Mutating a minibinder against an EfeO-type cupredoxin-like protein

The target is an EfeO-type cupredoxin-like domain-containing protein from Lactobacillus.

Target sequence: MFFSNKQKQTIVVDKGYEPSEIHFKQGKPAEITFKVKTDNACLREVDFKSLDQKMDLFAPGKHQIAIPTDQKGEIPFVCGMDMFHGKIVVD

Starting binder: SIIRMVRNAKTSDEAYDIMKVFKPRWKSFSKRELRALARLLRRKAKGAPKGERETYENLAMFVEKKLAQ

Predicted starting complex, target first:
């Protein structure tokens, strides 16, 4: 019996994304939580374009997104103004 | 015009929303217009409350990046 096999990463949102490159193993559930430390509106939105998912990081509540890990590859994410970038590597 | 709308924006959130409309249309603006917009955003950053300054600065950097292309 497994106690937990979900991969979790917190991304701090302040002067960009920290970390900005995240590695998950293929075949295990993965989740990102964004922890917002800025009121800079340019970082309000994050867009996972390949997943067709946008998040409003200034909305109330937790900012969590499940990341698909069934296929190896890269899943980029960007801010609403395309100025801050990050990526998830599934390997 | 985008410049007039940004000039009249009362908060950085309002300016951000205007700039989201500008973003996909930036190529239709002349270099002169892009320079004016960047300078305006930098002036608004200087006069902004502390919590709004970074927004204006990043919006200006977006325009300045397009000018350098």
């Amino acid at each position: 019996m497994f106690f937990s096999n979900k991969q979790k990463q917190t991304i701090v949102v302040d002067k960009g994304y920290e970390p900005s490159e995240i590695h998950f193993k293929q075949g295990k559930p993965a989740e990102i939580t964004f922890k917002v430390k800025t009121d800079n509106a340019c970082l309000r939105e994050v867009d996972f374009k390949s997943l067709d998912q946008k998040m409003d990081l200034f909305a109330p509540g937790k900012h969590q997104i499940a990341i698909p890990t069934d296929q190896k590859g890269e899943i980029p994410f960007v801010c609403g103004m395309d100025m801050f970038h990050g990526k998830i590597v599934v390997d | 015009s985008i410049i007039r709308m940004v000039r009249n924006a009362k908060t950085s959130d309002e300016a951000y929303d205007i700039m989201k409309v500008f973003k996909p249309r930036w190529k239709s603006f002349s270099k002169r217009e892009l320079r004016a917009l960047a300078r305006l955003l930098r002036r608004k950053a200087k006069g902004a409350p502390k919590g709004e300054r970074e927004t204006y600065e990043n919006l200006a950097m977006f325009v300045e990046k397009k000018l350098a292309q």

Every structure and binding outcome here comes from computer prediction, not from measurement.

Q: How does D13T + M19F + M61L in the starting binder affect binding?

A: Negatively, the prediction says. Binder D13 formed a salt bridge with target R44, while M19 and M61 only grazed target M81 and M83. Threonine cannot keep that charge pair, but the mutant has no reliable placement, so the cause is uncertain. The starting design remains the incumbent.

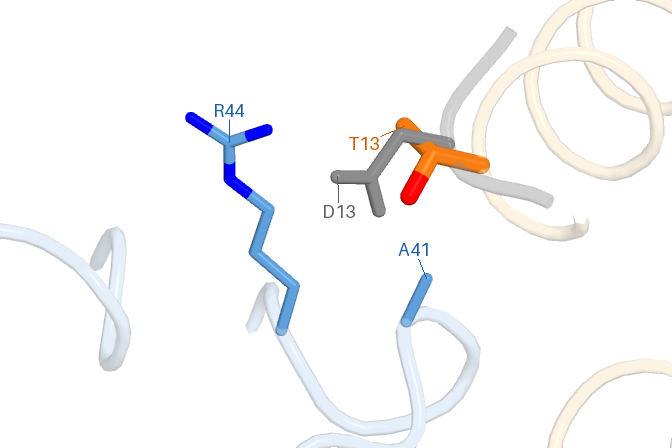
D13T near target A41 and R44, with the old side chain gray, the new one orange and target residues blue. Throughout, dashed lines are the polar contacts of just the one model drawn; some don't hold up in repeat predictions, and the text doesn't count them.

Q: Is D13M + K20Y + G51A a gain or a loss?

A: A predicted gain. On the binder's second helix, M13 trades the R44 salt bridge for nonpolar contact with target A41 and F58. Y20 replaces lysine's salt bridge to target E45 with a hydrogen bond, still resting against target G80 and M81. A51, like the glycine, just brushes target D39. Extra nonpolar burial may help, though no mutation can claim sole credit. All three enter the incumbent.

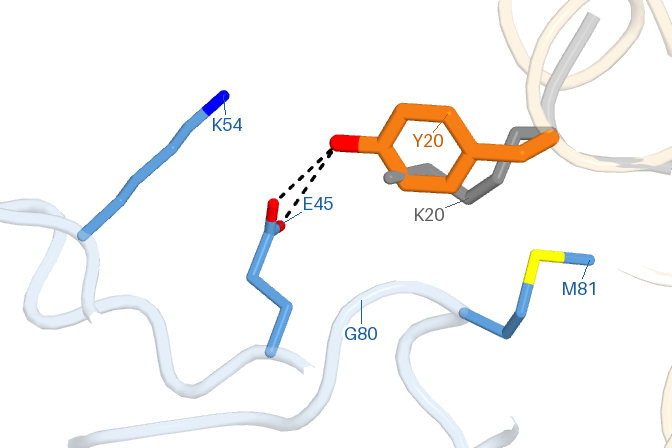
K20Y with target E45, K54, G80 and M81.

Q: Does N58T make the association less stable?

A: No, it is predicted to become far more stable. On the binder's fourth helix, threonine keeps asparagine's hydrogen bond to target N40 and its contacts with C42 and F84, and adds M83. A hydroxyl paired with a methyl group seems well suited to this partly polar, partly greasy spot. T58 is carried forward.

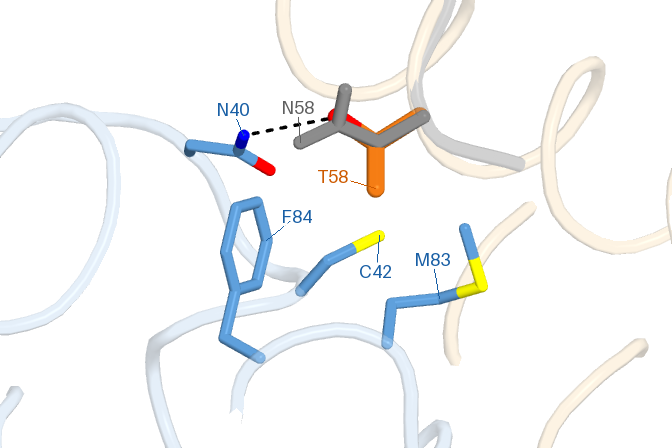
N58T with target N40, C42, M83 and F84.

Q: What is the impact of M19Q + E54D + M61R?

A: Strongly negative, by prediction. Binder E54 had a salt bridge to target K15, a hydrogen bond to T38 and contact with N40. Aspartate has less reach, and the other mutations put polar groups beside target methionines. Either could matter, but the model cannot settle on a binding position.

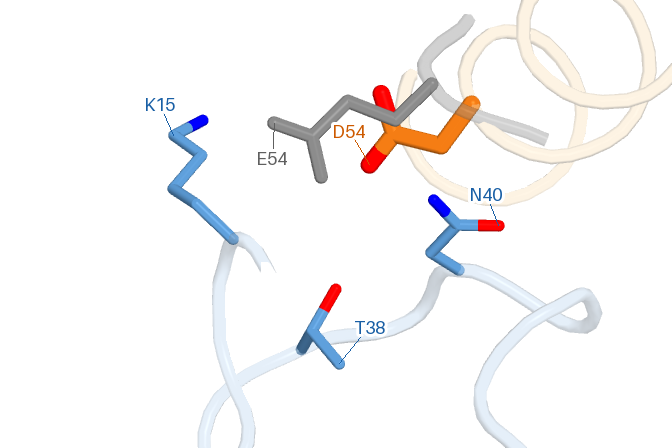
E54D laid onto the incumbent's pose, with target K15, T38 and N40.

Q: Would you call Y16W a gain or a loss?

A: A computed loss. Binder Y16 lay against target A41, C42 and M81. Tryptophan keeps these, touches E45 and hydrogen bonds to the A41 backbone. However, binder T58 loses target M83, and binder K23 ends up near the like-charged target K49. The larger ring may be nudging the rest of the interface out of place.

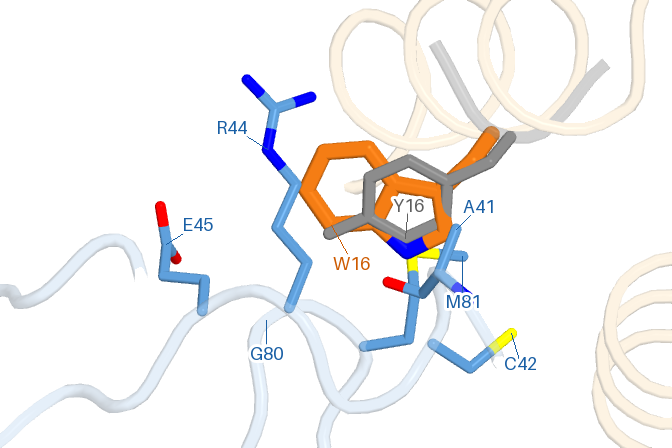
Y16W with target A41, C42, R44, E45, G80 and M81.

Q: Does Y20K + A51G + T58P destabilize the complex?

A: Yes, severely in the model, which finds no dependable docking. Two mutations restore starting residues, while proline removes the hydroxyl that bonded to target N40. Proline also disrupts helices, making it the natural suspect, though it is not tested alone.

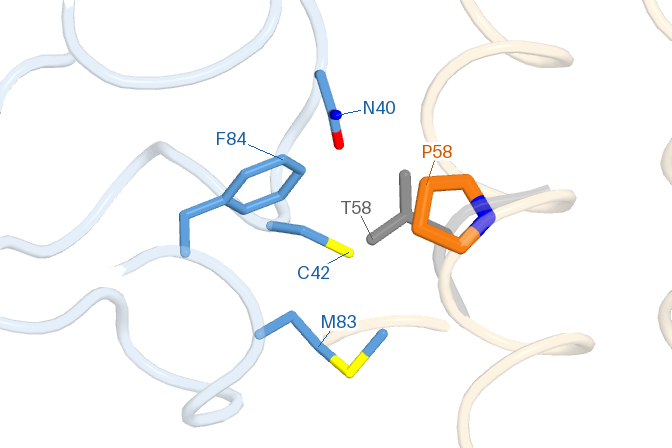
T58P with target N40, C42, M83 and F84.

Q: How would you describe the effect of Y16W + E54W + F62M?

A: Very negative, as predicted, with the binder's placement unresolved. Y16W already fares worse alone. Here the binder also gives up the charge that paired with target K15 and the aromatic ring that covered target M81 and M83.

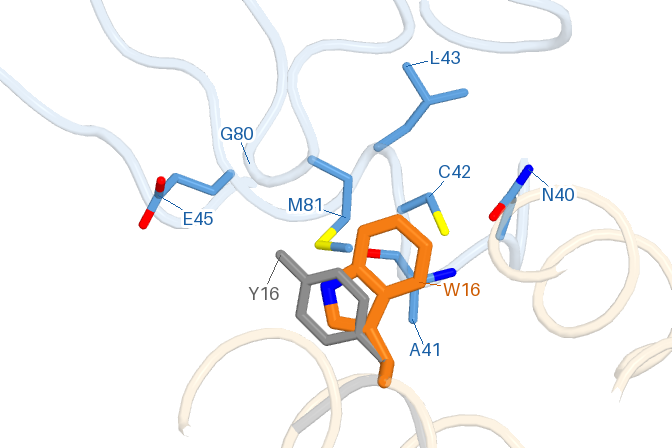
Y16W laid onto the incumbent's pose, with target N40, A41, C42, L43, E45, G80 and M81.

Q: Is Y16K a gain or a loss for binding?

A: Neither; the prediction is a wash. Lysine's long carbon chain keeps the contacts with target A41, C42 and M81, and its tip pairs with E45. Binder K23 gains a salt bridge to target D82, but binder D17 loses its bridge to R44, and Y20 switches from target E45 to K54. These trades appear to cancel, and Y16 stays.

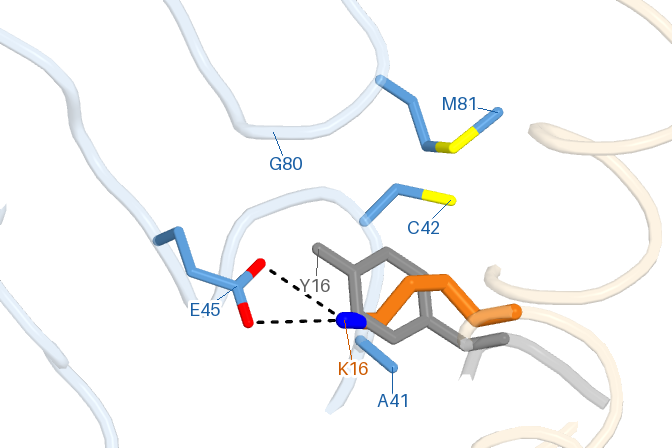
Y16K with target A41, C42, E45, G80 and M81.

Q: Does Y20H loosen the association?

A: No, modelled stability is about the same. Histidine lets go of target E45 and hydrogen bonds to the G80 backbone instead, still touching G80 and M81. The link to E45 looks replaceable, though the incumbent keeps tyrosine.

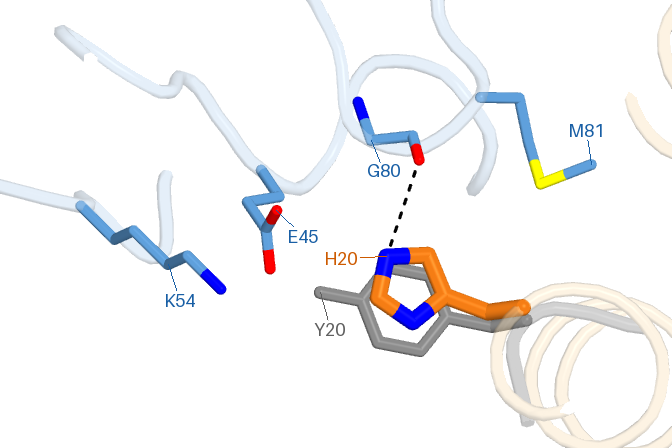
Y20H with target E45, K54, G80 and M81.

Q: What does Y20L do to binding?

A: Very little, by prediction. Leucine offers no hydrogen bond and retains only target M81, which binder M19 now also contacts. Tyrosine, histidine and leucine all cover that methionine, suggesting this matters more than their polar bonds. The incumbent is unchanged.

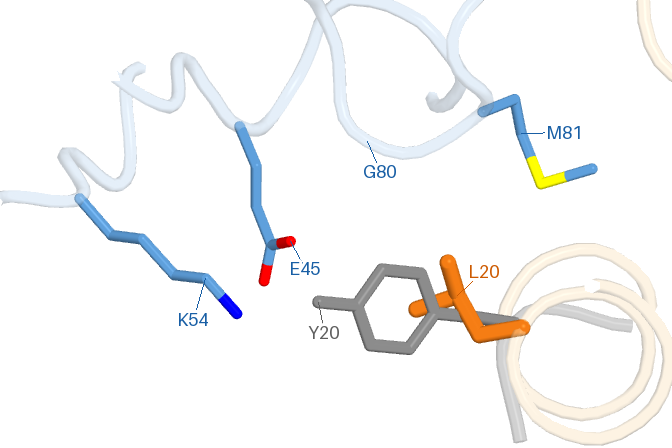
Y20L with target E45, K54, G80 and M81.

Q: Does Y16W + W26E + A51S come out as a gain or a loss?

A: A large predicted loss. W16 touches the same target residues as tyrosine and S51 still skims target D39, but binder K23 loses its hydrogen bond to the G80 backbone. Position 26, in a binder loop, has no lasting target contact either way. Replacing its tryptophan might unsettle the binder's fold, but the contacts hardly explain so large a drop.

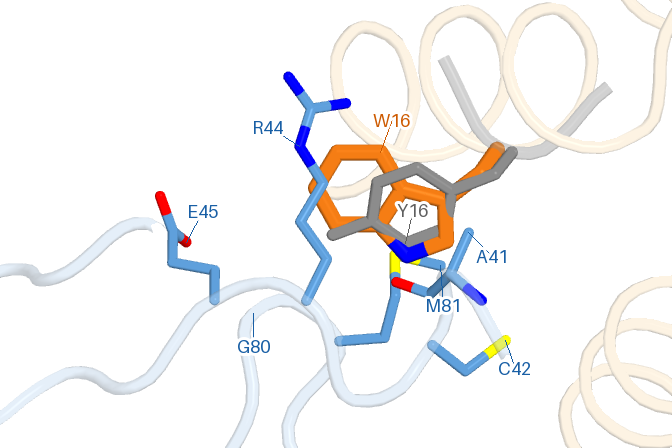
Y16W with target A41, C42, R44, E45, G80 and M81.

Q: Does E54R make the complex less stable?

A: No, computed stability hardly moves. Reversing the charge removes the salt bridge to target K15 and the hydrogen bond to T38, leaving only contact with N40. Those bonds seem dispensable, so their loss alone is unlikely to explain the mutants containing E54D or E54W. E54 stays.

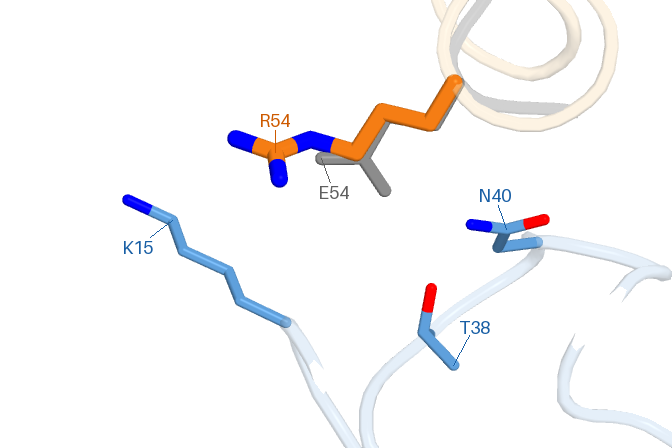
E54R with target K15, T38 and N40.

Q: What is the impact of Y16H + E54R + T55I?

A: Strongly negative in the model, with no trustworthy binding position. E54R is tolerated alone, which points toward the other two or the combination. Binder T55 hydrogen bonded to the backbone of target A41, something isoleucine's side chain cannot do, and histidine offers less nonpolar surface than Y16.

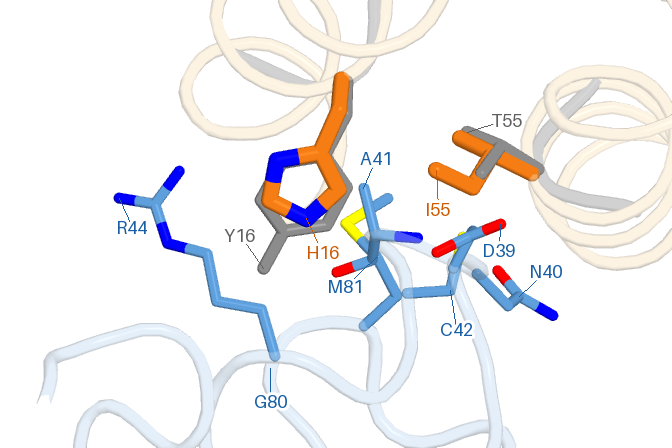
Y16H and T55I laid onto the incumbent's pose, with target D39, N40, A41, C42, R44, G80 and M81.

Q: Is K23N a gain or a loss, in your view?

A: A predicted loss. Binder K23 stretched along target M81 to hydrogen bond with the G80 backbone. Asparagine loses the bond and scarcely meets M81, probably because it is too short.

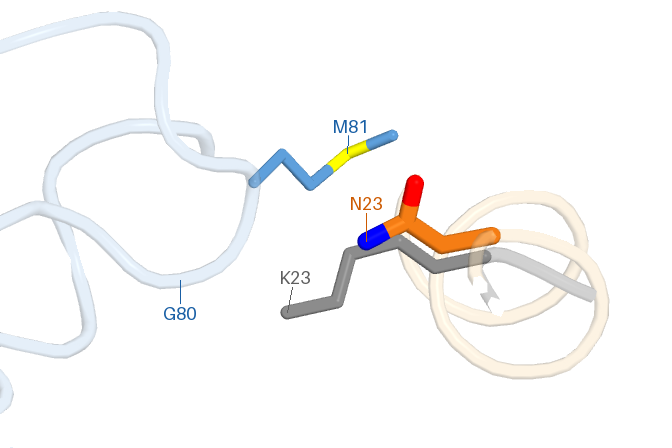
K23N with target G80 and M81.

Q: Does K23E + L59V + F62H weaken the association?

A: Yes, it is expected to weaken greatly. E23 loses the bond to target G80 and most contact with M81. V59 only grazes target C42, where leucine met both C42 and M81. H62 keeps target M83 but trades packing against M81 for a bond to its backbone. Binder D17 also loses its salt bridge. All three mutations reduce the cover over M81, a plausible shared cause.

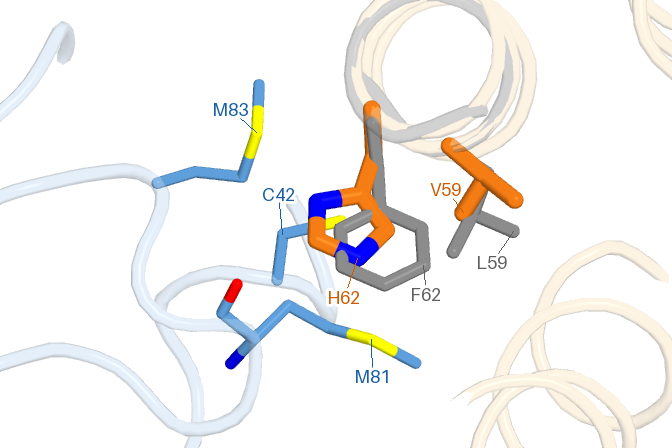
F62H and L59V with target C42, M81 and M83.

Q: How does A51S affect binding?

A: Negligibly, the model suggests, and alanine stays. Both small side chains make only glancing contact with target D39. Serine is therefore unlikely to have driven the drop in Y16W + W26E + A51S.

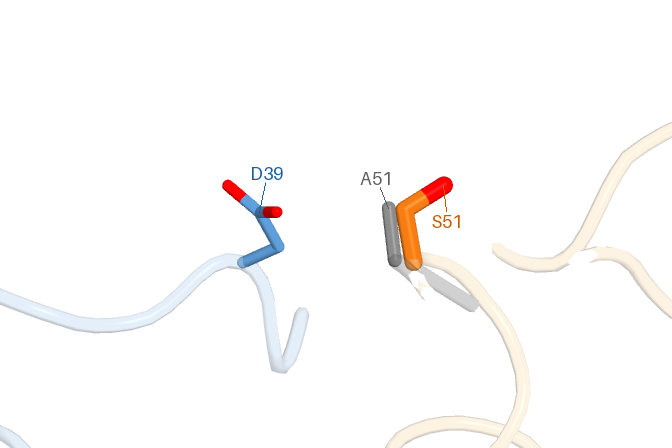
A51S with target D39.

Q: Would you call M5R a gain or a loss?

A: A predicted gain, and it joins the incumbent. Position 5 is on the binder's first helix, and neither residue holds a steady contact with the target. The contacts do not explain this result, though an effect on the binder's own fold is possible.

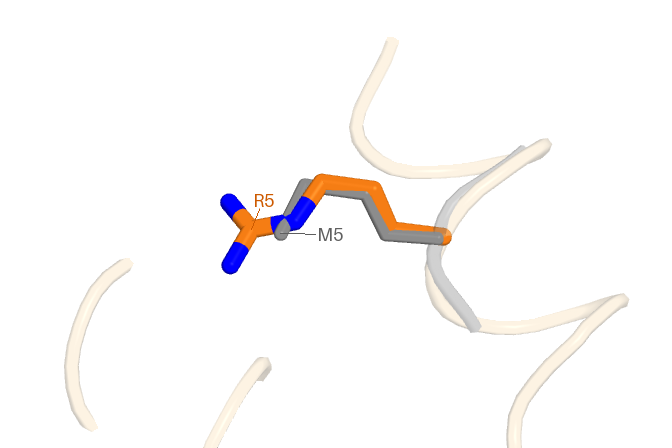
M5R, with no target residue close enough to draw.

The best design overall carries M5R + D13M + K20Y + G51A + N58T. It is predicted to bind far better than the start, with a confidently modelled interface.

Final binder: SIIRRVRNAKTSMEAYDIMYVFKPRWKSFSKRELRALARLLRRKAKGAPKAERETYETLAMFVEKKLAQ

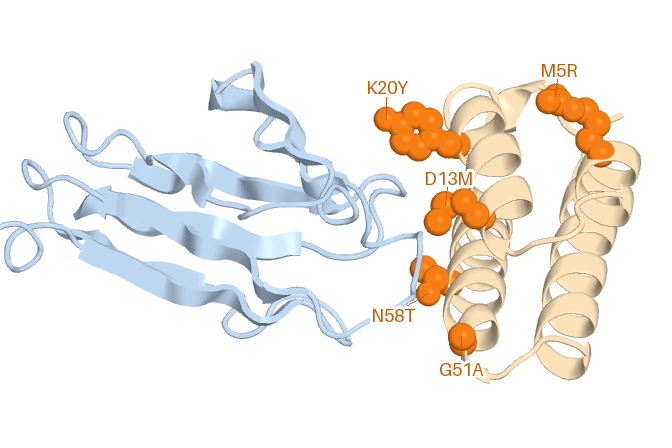
The final complex, with the target pale blue, the binder pale orange and side chains that differ from the start as orange spheres.

The predictions favor a binder whose second and fourth helices cover the target's nonpolar loop residues A41, C42, M81, M83 and F84. Binder Y16, Y20, K23, L59 and F62 surround M81, while M13 reaches target A41 and F58. Position 16 accepts tyrosine or lysine, and position 20 accepts tyrosine, histidine or leucine.

Among polar contacts, the favored design has threonine at 58, bonding to target N40 amid nonpolar neighbors, and a long lysine at 23 reaching the G80 backbone. It also retains T55 against the A41 backbone and D17 against R44, though neither is mutated alone. The salt bridge from position 54 looks optional, alanine or serine serves at 51, and arginine is preferred to methionine at 5.

The predictions argue against tryptophan at 16 and a shorter side chain at 23. Less directly, since these appear only in combinations, they also discourage proline at 58, losing the hydroxyl at 55 or the tryptophan at 26, and smaller or more polar residues at 59 and 62.